Side-chain recognition of Immunity protein 70 by a minibinder

A surface that mixes aromatic rings with carboxylates poses a double problem. The rings offer nonpolar area to bury, while the acids give up their water only at a price, so a binder must bring hydrophobic and polar groups to neighbouring places. Immunity protein 70, from Bacillales, presents such a surface where a tyrosine-bearing strand meets a glutamate-rich helix. A 67-residue minibinder approaches it with its third and fourth helices.

Target sequence: MATGLMVDFYWYQLGTSDFVHSFFSTISYHLEKEGWGTKYPHLMKELYSGKLPLENIPKAIKEAKEVHEKLKLFSPSEVVWDIEDLSKQPPWGDDISSDIKDLSNYFVTSDGKDMFEVLFYALNEALEEKVDLKIETL

Starting binder: MEIEDLIRQLKEMFGEENFEEIMAPPTEMEIRRTFVSIMFRVLPDKKDKKKAKKLFKKLEKLLEKQQ

Folding the sequences together gives this model.
């Protein structure tokens, strides 16, 4: 099963549910000391629960930009596969490209694209198309 | 007329082989998924992606009208 971002009828592939959960787990663990969605609610609660309303997309873009900058401070070894079970490890272990320097470019979609690049593209497309941004598994 | 011009512009942006690959799948949903995948592969500039998507959506709408 593959999870992706939906803008109108266009689906932007991300990866498995576990992969997508690892992206949000990493954000929350390192950047949300008071709990899931307490600092970045439009990404962590609205988008991750399935739908980011159009009126909140500008706020989510600001959140994503801050998250992207702050994740530069963490090494790839600090990825959190599942915040609910810190003993879990990524299935690829430490077999990652030498181009991955920190957590800001650690996440690569199942079709080989930078996760943040796809996220920013979809956020901006939803805003321009005047639709909600959804996260859906096919 | 307009469909032919949209196809020409999309072929110029993607190359003929890539455009044929985009349109090859049997369903609209598979075509859209292939479009997104190939767009990210061959059009790295955000401006080009936006232009391509605009042209492609126009093409989709005109092709729907023919049915």
């Amino acid at each position: 099963m593959a999870t992706g971002l939906m803008v109108d009828f266009y689906w932007y592939q991300l990866g498995t549910s576990d992969f997508v959960h690892s992206f949000f787990s990493t954000i929350s663990y390192h950047l949300e000391k008071e709990g899931w969605g307490t600092k970045y609610p439009h990404l962590m609660k609205e988008l991750y629960s399935g739908k980011l309303p159009l009126e909140n997309i500008p706020k989510a873009i600001k959140e994503a930009k801050e998250v992207h900058e702050k994740l530069k401070l963490f090494s790839p070894s600090e990825v959190v596969w599942d915040i609910e079970d810190l003993s879990k490890q990524p299935p690829w272990g430490d077999d990652i490209s030498s181009d991955i320097k920190d957590l800001s470019n650690y996440f690569v979609t199942s079709d080989g694209k930078d996760m943040f690049e796809v996220l920013f593209y979809a956020l901006n497309e939803a805003l321009e198309e005047k639709v909600d941004l959804k996260i859906e598994t096919l | 007329m307009e469909i032919e011009d949209l196809i020409r512009q999309l072929k110029e942006m993607f190359g003929e082989e890539n455009f044929e690959e985009i349109m090859a799948p049997p369903t609209e949903m598979e075509i859209r998924r292939t479009f997104v995948s190939i767009m990210f592969r061959v059009l790295p500039d955000k401006k080009d992606k936006k232009k391509a998507k605009k042209l492609f959506k126009k093409l989709e709408k005109l092709l729907e009208k023919q049915q």

All structures here are computed, and every verdict on binding comes from assessing the modelled interface rather than from measurement. Each trial alters the best binder so far, called the parent sequence.

Trial 1. The substitution is R to L at position 32, in helix 3. All told, this variant is predicted to bind the target more weakly. The parent's R32 lies against the target's F9 and Y10, whereas the variant cannot be placed reliably. Arginine's long reach and flat, charged tip may suit these rings better than a short, branched hydrocarbon. The parent sequence stands.

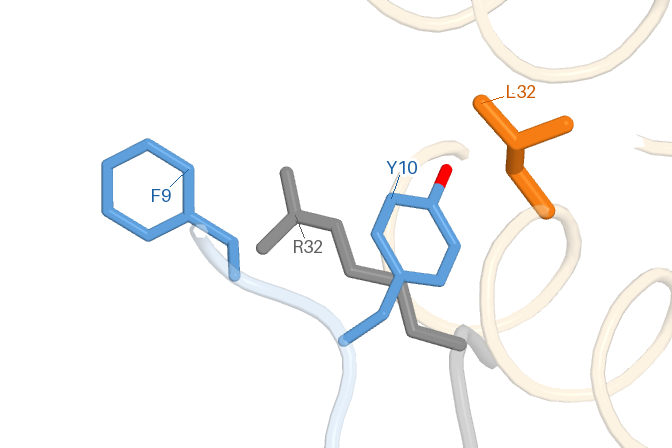
R to L at position 32, overlaid on the parent's pose near F9 and Y10, with the old side chain gray, the new one orange and target residues blue. These views use one predicted model apiece and draw its polar contacts as dashes; some don't hold up in repeat predictions, and the text doesn't count them.

Trial 2. With R to L at position 32 and K to F at position 49, the modelled complex seems more loosely bound. The binder's K49, in helix 4, forms a salt bridge with the target's E117 and rests on Y121. Phenylalanine cannot supply that charge, but the variant's pose is uncertain, and the leucine is unfavorable even alone, so the effect at 49 is unresolved. Neither is kept.

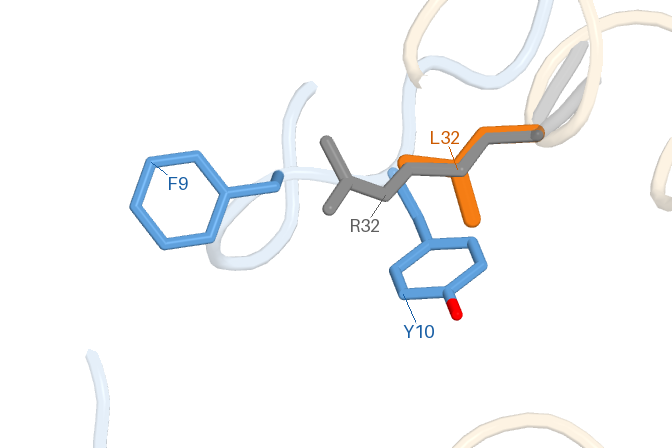
R to L at position 32 in this variant, overlaid on the parent's pose beside the target's F9 and Y10.

Trial 3. Predicted binding after K to D at position 50 improves. This helix 4 residue trades a salt bridge with the target's E128 for a hydrogen bond to Y121, and the binder's K53 gains packing against E125. The aspartate itself lies near the like charge of E125, so the new contacts apparently outweigh some repulsion. The variant becomes the parent sequence.

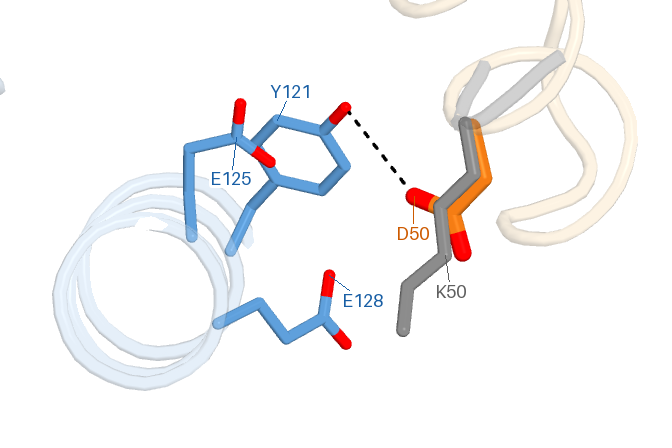
K to D at position 50, with the target's Y121, E125 and E128.

Trial 4. Should R to P be made at position 33, recognition of the target is expected to deteriorate sharply. The parent's R33 leans on the target's W11, while the variant has no dependable pose. Proline lacks the amide hydrogen that a helix needs and probably distorts helix 3. It is set aside.

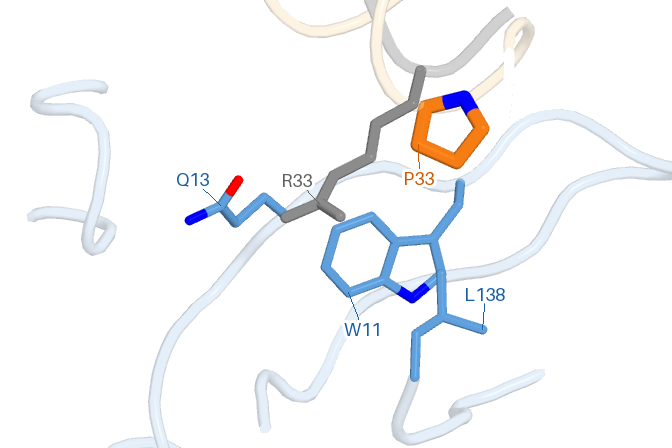
R to P at position 33, near the target's W11, Q13 and L138.

Trial 5. The substitutions are V to L at position 36, K to A at position 47 and K to R at position 53. All told, the variant is predicted to bind more strongly. Leucine covers the target's Y10 and Y12, as valine does, and position 47 makes no lasting contact in either form. K53 touches the target's Y10, hydrogen-bonds to Y12 and pairs with E125; R53 instead hydrogen-bonds to Y121 and pairs with E125, E128 and E129. The binder's D50 also loses its close approach to E125. A broad guanidinium group plausibly suits clustered acids, although no single substitution can be credited. All three carry forward.

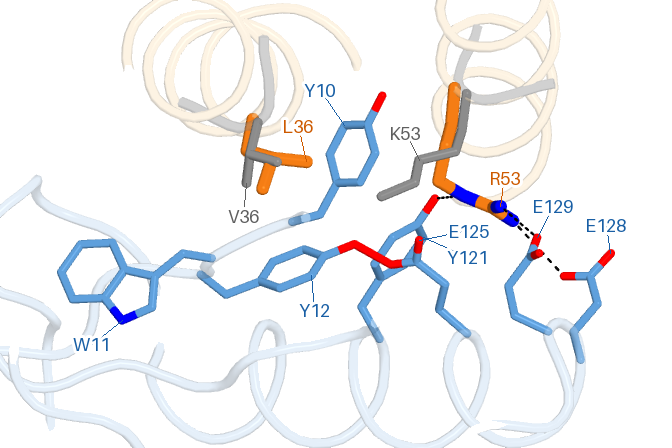
K to R at position 53 and V to L at position 36, among the target's Y10, Y12, Y121, E125, E128 and E129.

Trial 6. With R to Y at position 32, F to R at position 35 and L to F at position 36, the computed complex seems far more loosely bound. In the parent, R32 meets the target's F9 and Y10, F35 grazes Y10, and L36 covers Y10 and Y12. No reliable pose emerges for the variant. Moving a charge and adding rings may spoil the fit of helix 3, but the effects cannot be separated. None is retained.

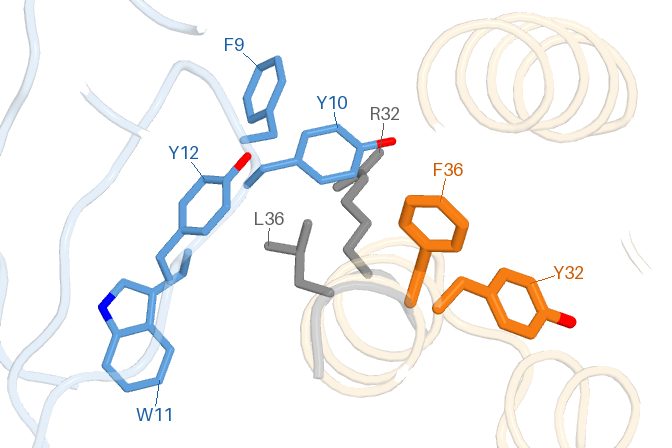
L to F at position 36 and R to Y at position 32, overlaid on the parent's pose by the target's F9, Y10, W11 and Y12.

Trial 7. Modelled binding after P to S at position 25 improves. Neither residue holds a steady contact with the target from this loop, but the binder's R33 gains a hydrogen bond to the target's Q13. A more flexible loop may let helix 3 settle differently. Serine enters the parent sequence.

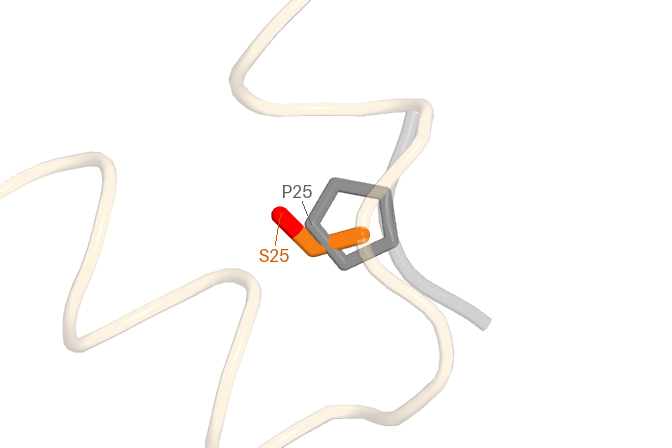
P to S at position 25, with no target residue near enough to draw.

Trial 8. Should R to T at position 33 and S to R at position 37 be made, recognition is predicted to improve. Threonine only brushes the target's W11 and Q13, giving up arginine's packing and hydrogen bond. At 37, a hydrogen bond to the target's D111 gives way to packing on it, and the binder's M29 now reaches L138. Helix 3 thus redistributes its contacts, though which substitution helps is unknown. Both are kept.

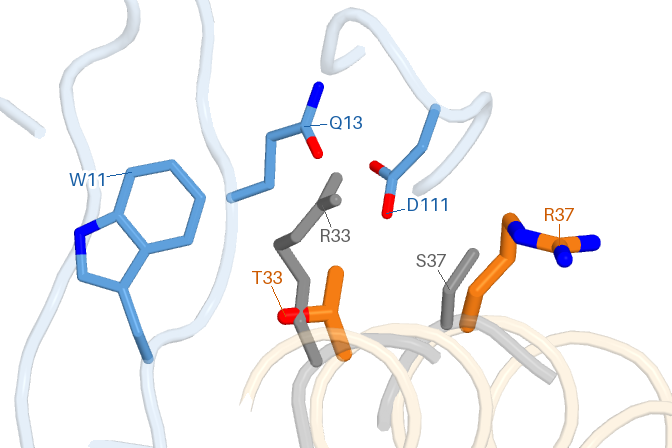
R to T at position 33 and S to R at position 37, with the target's W11, Q13 and D111.

Trial 9. The substitution is F to M at position 56, in helix 4. All told, the variant is predicted to bind much more weakly. The parent's F56 rests against the target's Y10, while the methionine variant finds no convincing pose. A flexible chain may be a poor replacement for a flat ring here. The parent sequence is unchanged.

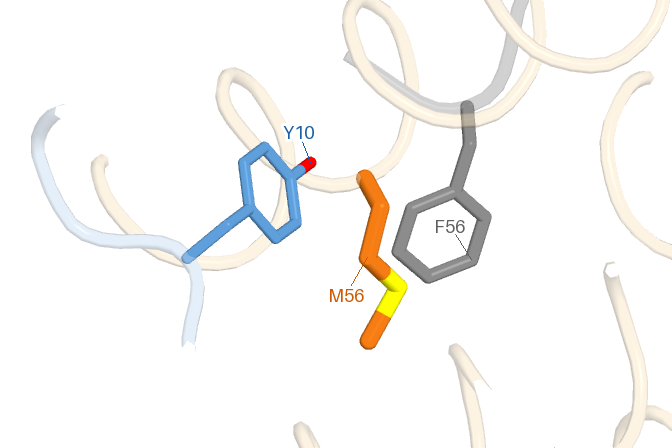
F to M at position 56, beside the target's Y10.

Trial 10. With R to N at position 53, the predicted complex seems far looser. The parent's arginine engages the target's Y121 and bridges to E125, E128 and E129; the variant's placement is uncertain. Short and neutral, asparagine presumably can neither span nor compensate this acidic cluster. Arginine stays.

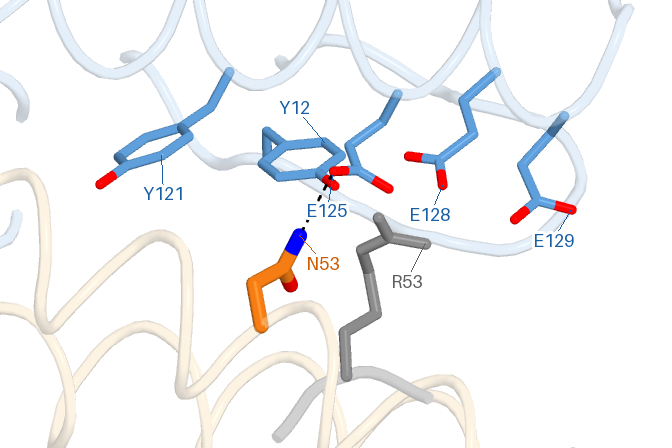
R to N at position 53, facing the target's Y12, Y121, E125, E128 and E129.

Trial 11. Computed binding after L to A at position 36 deteriorates greatly. Leucine, like valine before it, lies across the target's Y10 and Y12, whereas the alanine variant cannot be docked with confidence. A methyl group probably leaves too much space unfilled beside these rings. Leucine is retained.

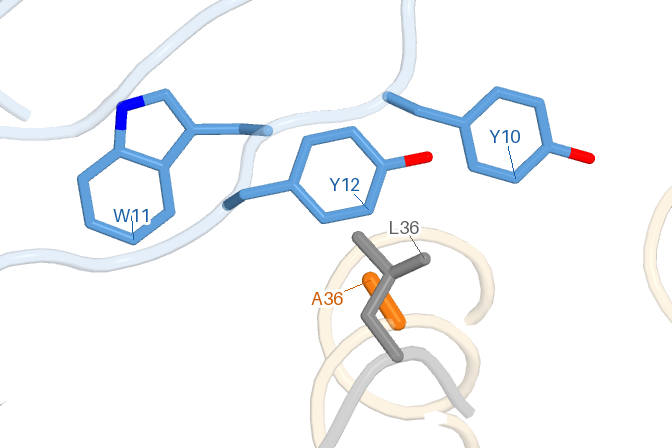
L to A at position 36, against the target's Y10, W11 and Y12.

Trial 12. Should K to N be made at position 54, in helix 4, recognition is expected to deteriorate steeply. The lysine's salt bridge to the target's E128 disappears, and the binder's M29 leaves L138. Lost positive charge may matter, yet the binder's K46 takes up a bridge to E128 and its T33 packs on W11, so the contacts do not explain the size of the drop. Asparagine is discarded.

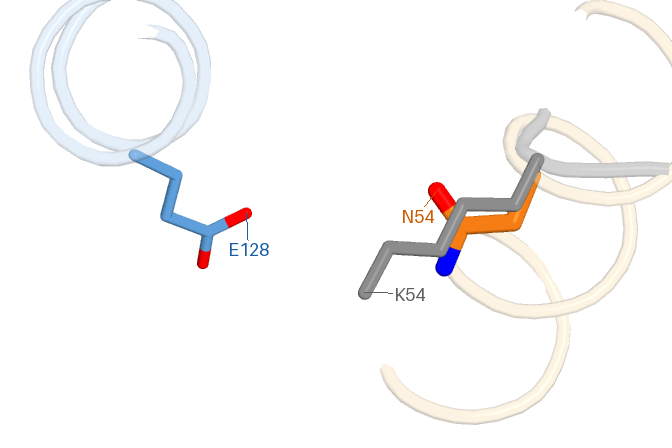
K to N at position 54, near the target's E128.

Trial 13. The substitutions are K to W at position 46, D to Y at position 50 and R to Y at position 53. All told, the variant is predicted to bind far more weakly. All three parent residues touch the target's Y121, and R53 also pairs with the nearby glutamates. The variant yields no trustworthy pose. Bulky neutral rings may crowd this patch and leave its acids unpaired, though individual effects are unknown. None carries forward.

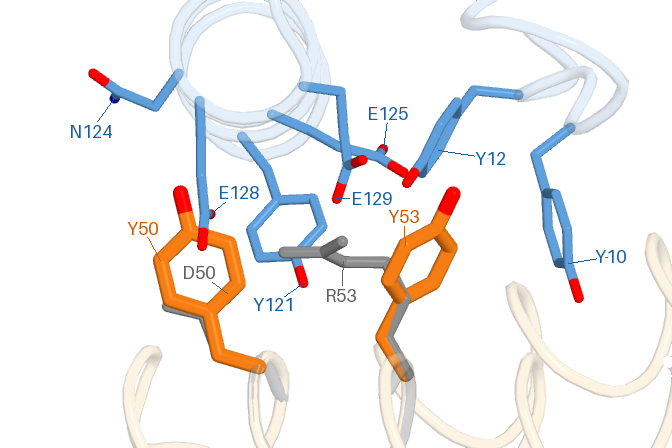
R to Y at position 53 and D to Y at position 50, overlaid on the parent's pose near the target's Y121, E125, E128 and E129.

Trial 14. With F to W at position 35, M to Q at position 39 and E to F at position 60, the modelled complex seems much more loosely bound. In the parent, F35 packs against the target's Y10, E60 hydrogen-bonds to it, and M39 lies on Y121. The variant's pose is unresolved. Crowding around Y10 or a polar amide beside Y121 could each contribute. The parent sequence remains.

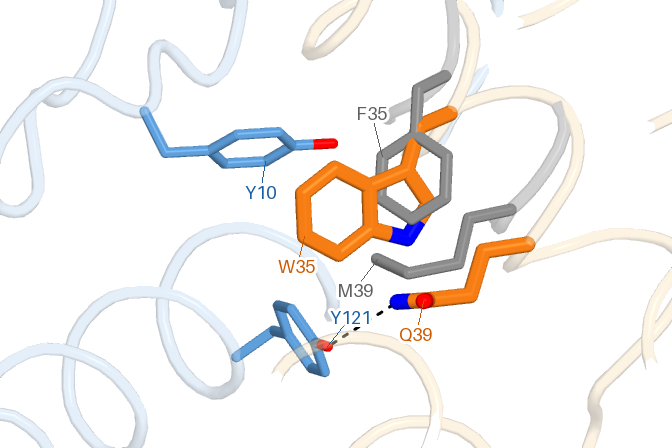
M to Q at position 39 and F to W at position 35, with the target's Y10 and Y121.

Trial 15. Predicted binding after F to H at position 56 improves. Histidine preserves the packing on the target's Y10 and adds a hydrogen bond, while the binder's E60 loses its own bond to that tyrosine. The binder's R53 gains packing and a backbone hydrogen bond with Y10, R32 bonds to the backbone of the target's F9, and K57 gives up a salt bridge to E125. Read alongside the methionine variant, this suggests that position 56 favors a ring, especially a polar one. Histidine is adopted.

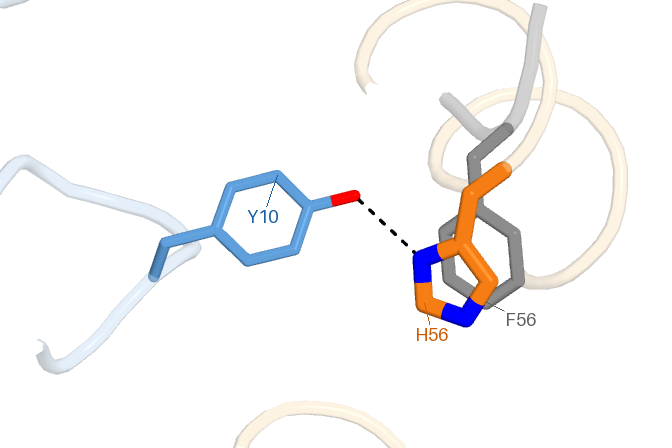
F to H at position 56, next to the target's Y10.

Trial 16. Should T to Q be made at position 34, recognition is expected to continue essentially unaltered. Neither side chain makes steady contact with the target from this place in helix 3. Elsewhere, the binder's K54 gains a salt bridge to the target's E128 and M29 loses its contact with L138, with no evident net effect. Threonine stays.

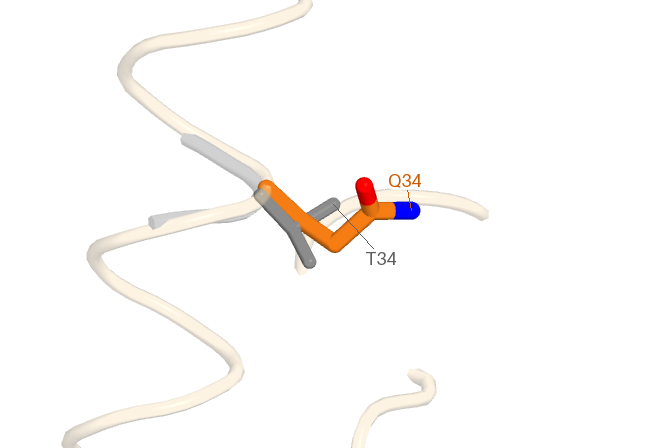
T to Q at position 34, with no target residue close enough to appear.

The best design is the parent sequence established in trial 15. It carries S25, T33, L36, R37, A47, D50, R53 and H56, has a confidently modelled interface, and is predicted to bind far better than the starting binder.

Final binder: MEIEDLIRQLKEMFGEENFEEIMASPTEMEIRTTFLRIMFRVLPDKADKDKARKLHKKLEKLLEKQQ

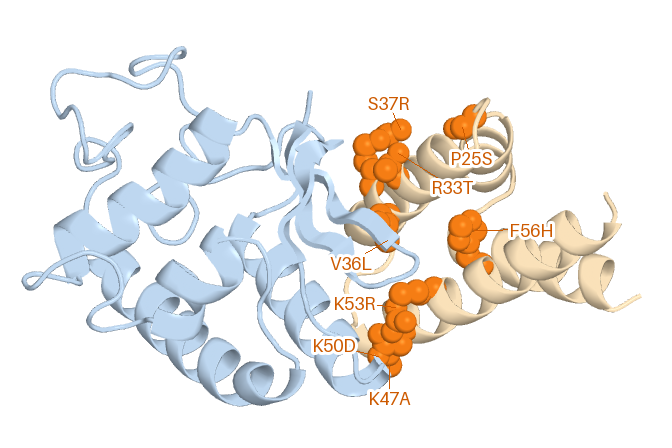
The final complex, with the target pale blue, the binder pale orange and side chains that differ from the start as orange spheres.

On the target's strand and adjoining loop, the predictions favor close cover of F9, Y10 and Y12. The binder supplies arginine at 32, a substantial aliphatic side chain at 36 and a hydrogen-bonding ring at 56, supported by F35 and K57. Its M39 and F40 provide nonpolar contact with the target's Y121, and F40 extends to Y12 and V118, although neither is tested alone.

Along the target's acidic helix, the predictions favor long, positive side chains: arginine at binder position 53 toward E125, E128 and E129, and lysine retained at 54, with K49 facing E117. The complement need not be wholly positive, since aspartate at 50, hydrogen-bonded to the target's Y121, is preferred to lysine. The models disfavor proline at 33, leucine at 32, alanine at 36, methionine at 56, asparagine at 53 or 54, and the tested combinations that bring several new aromatic rings into the interface.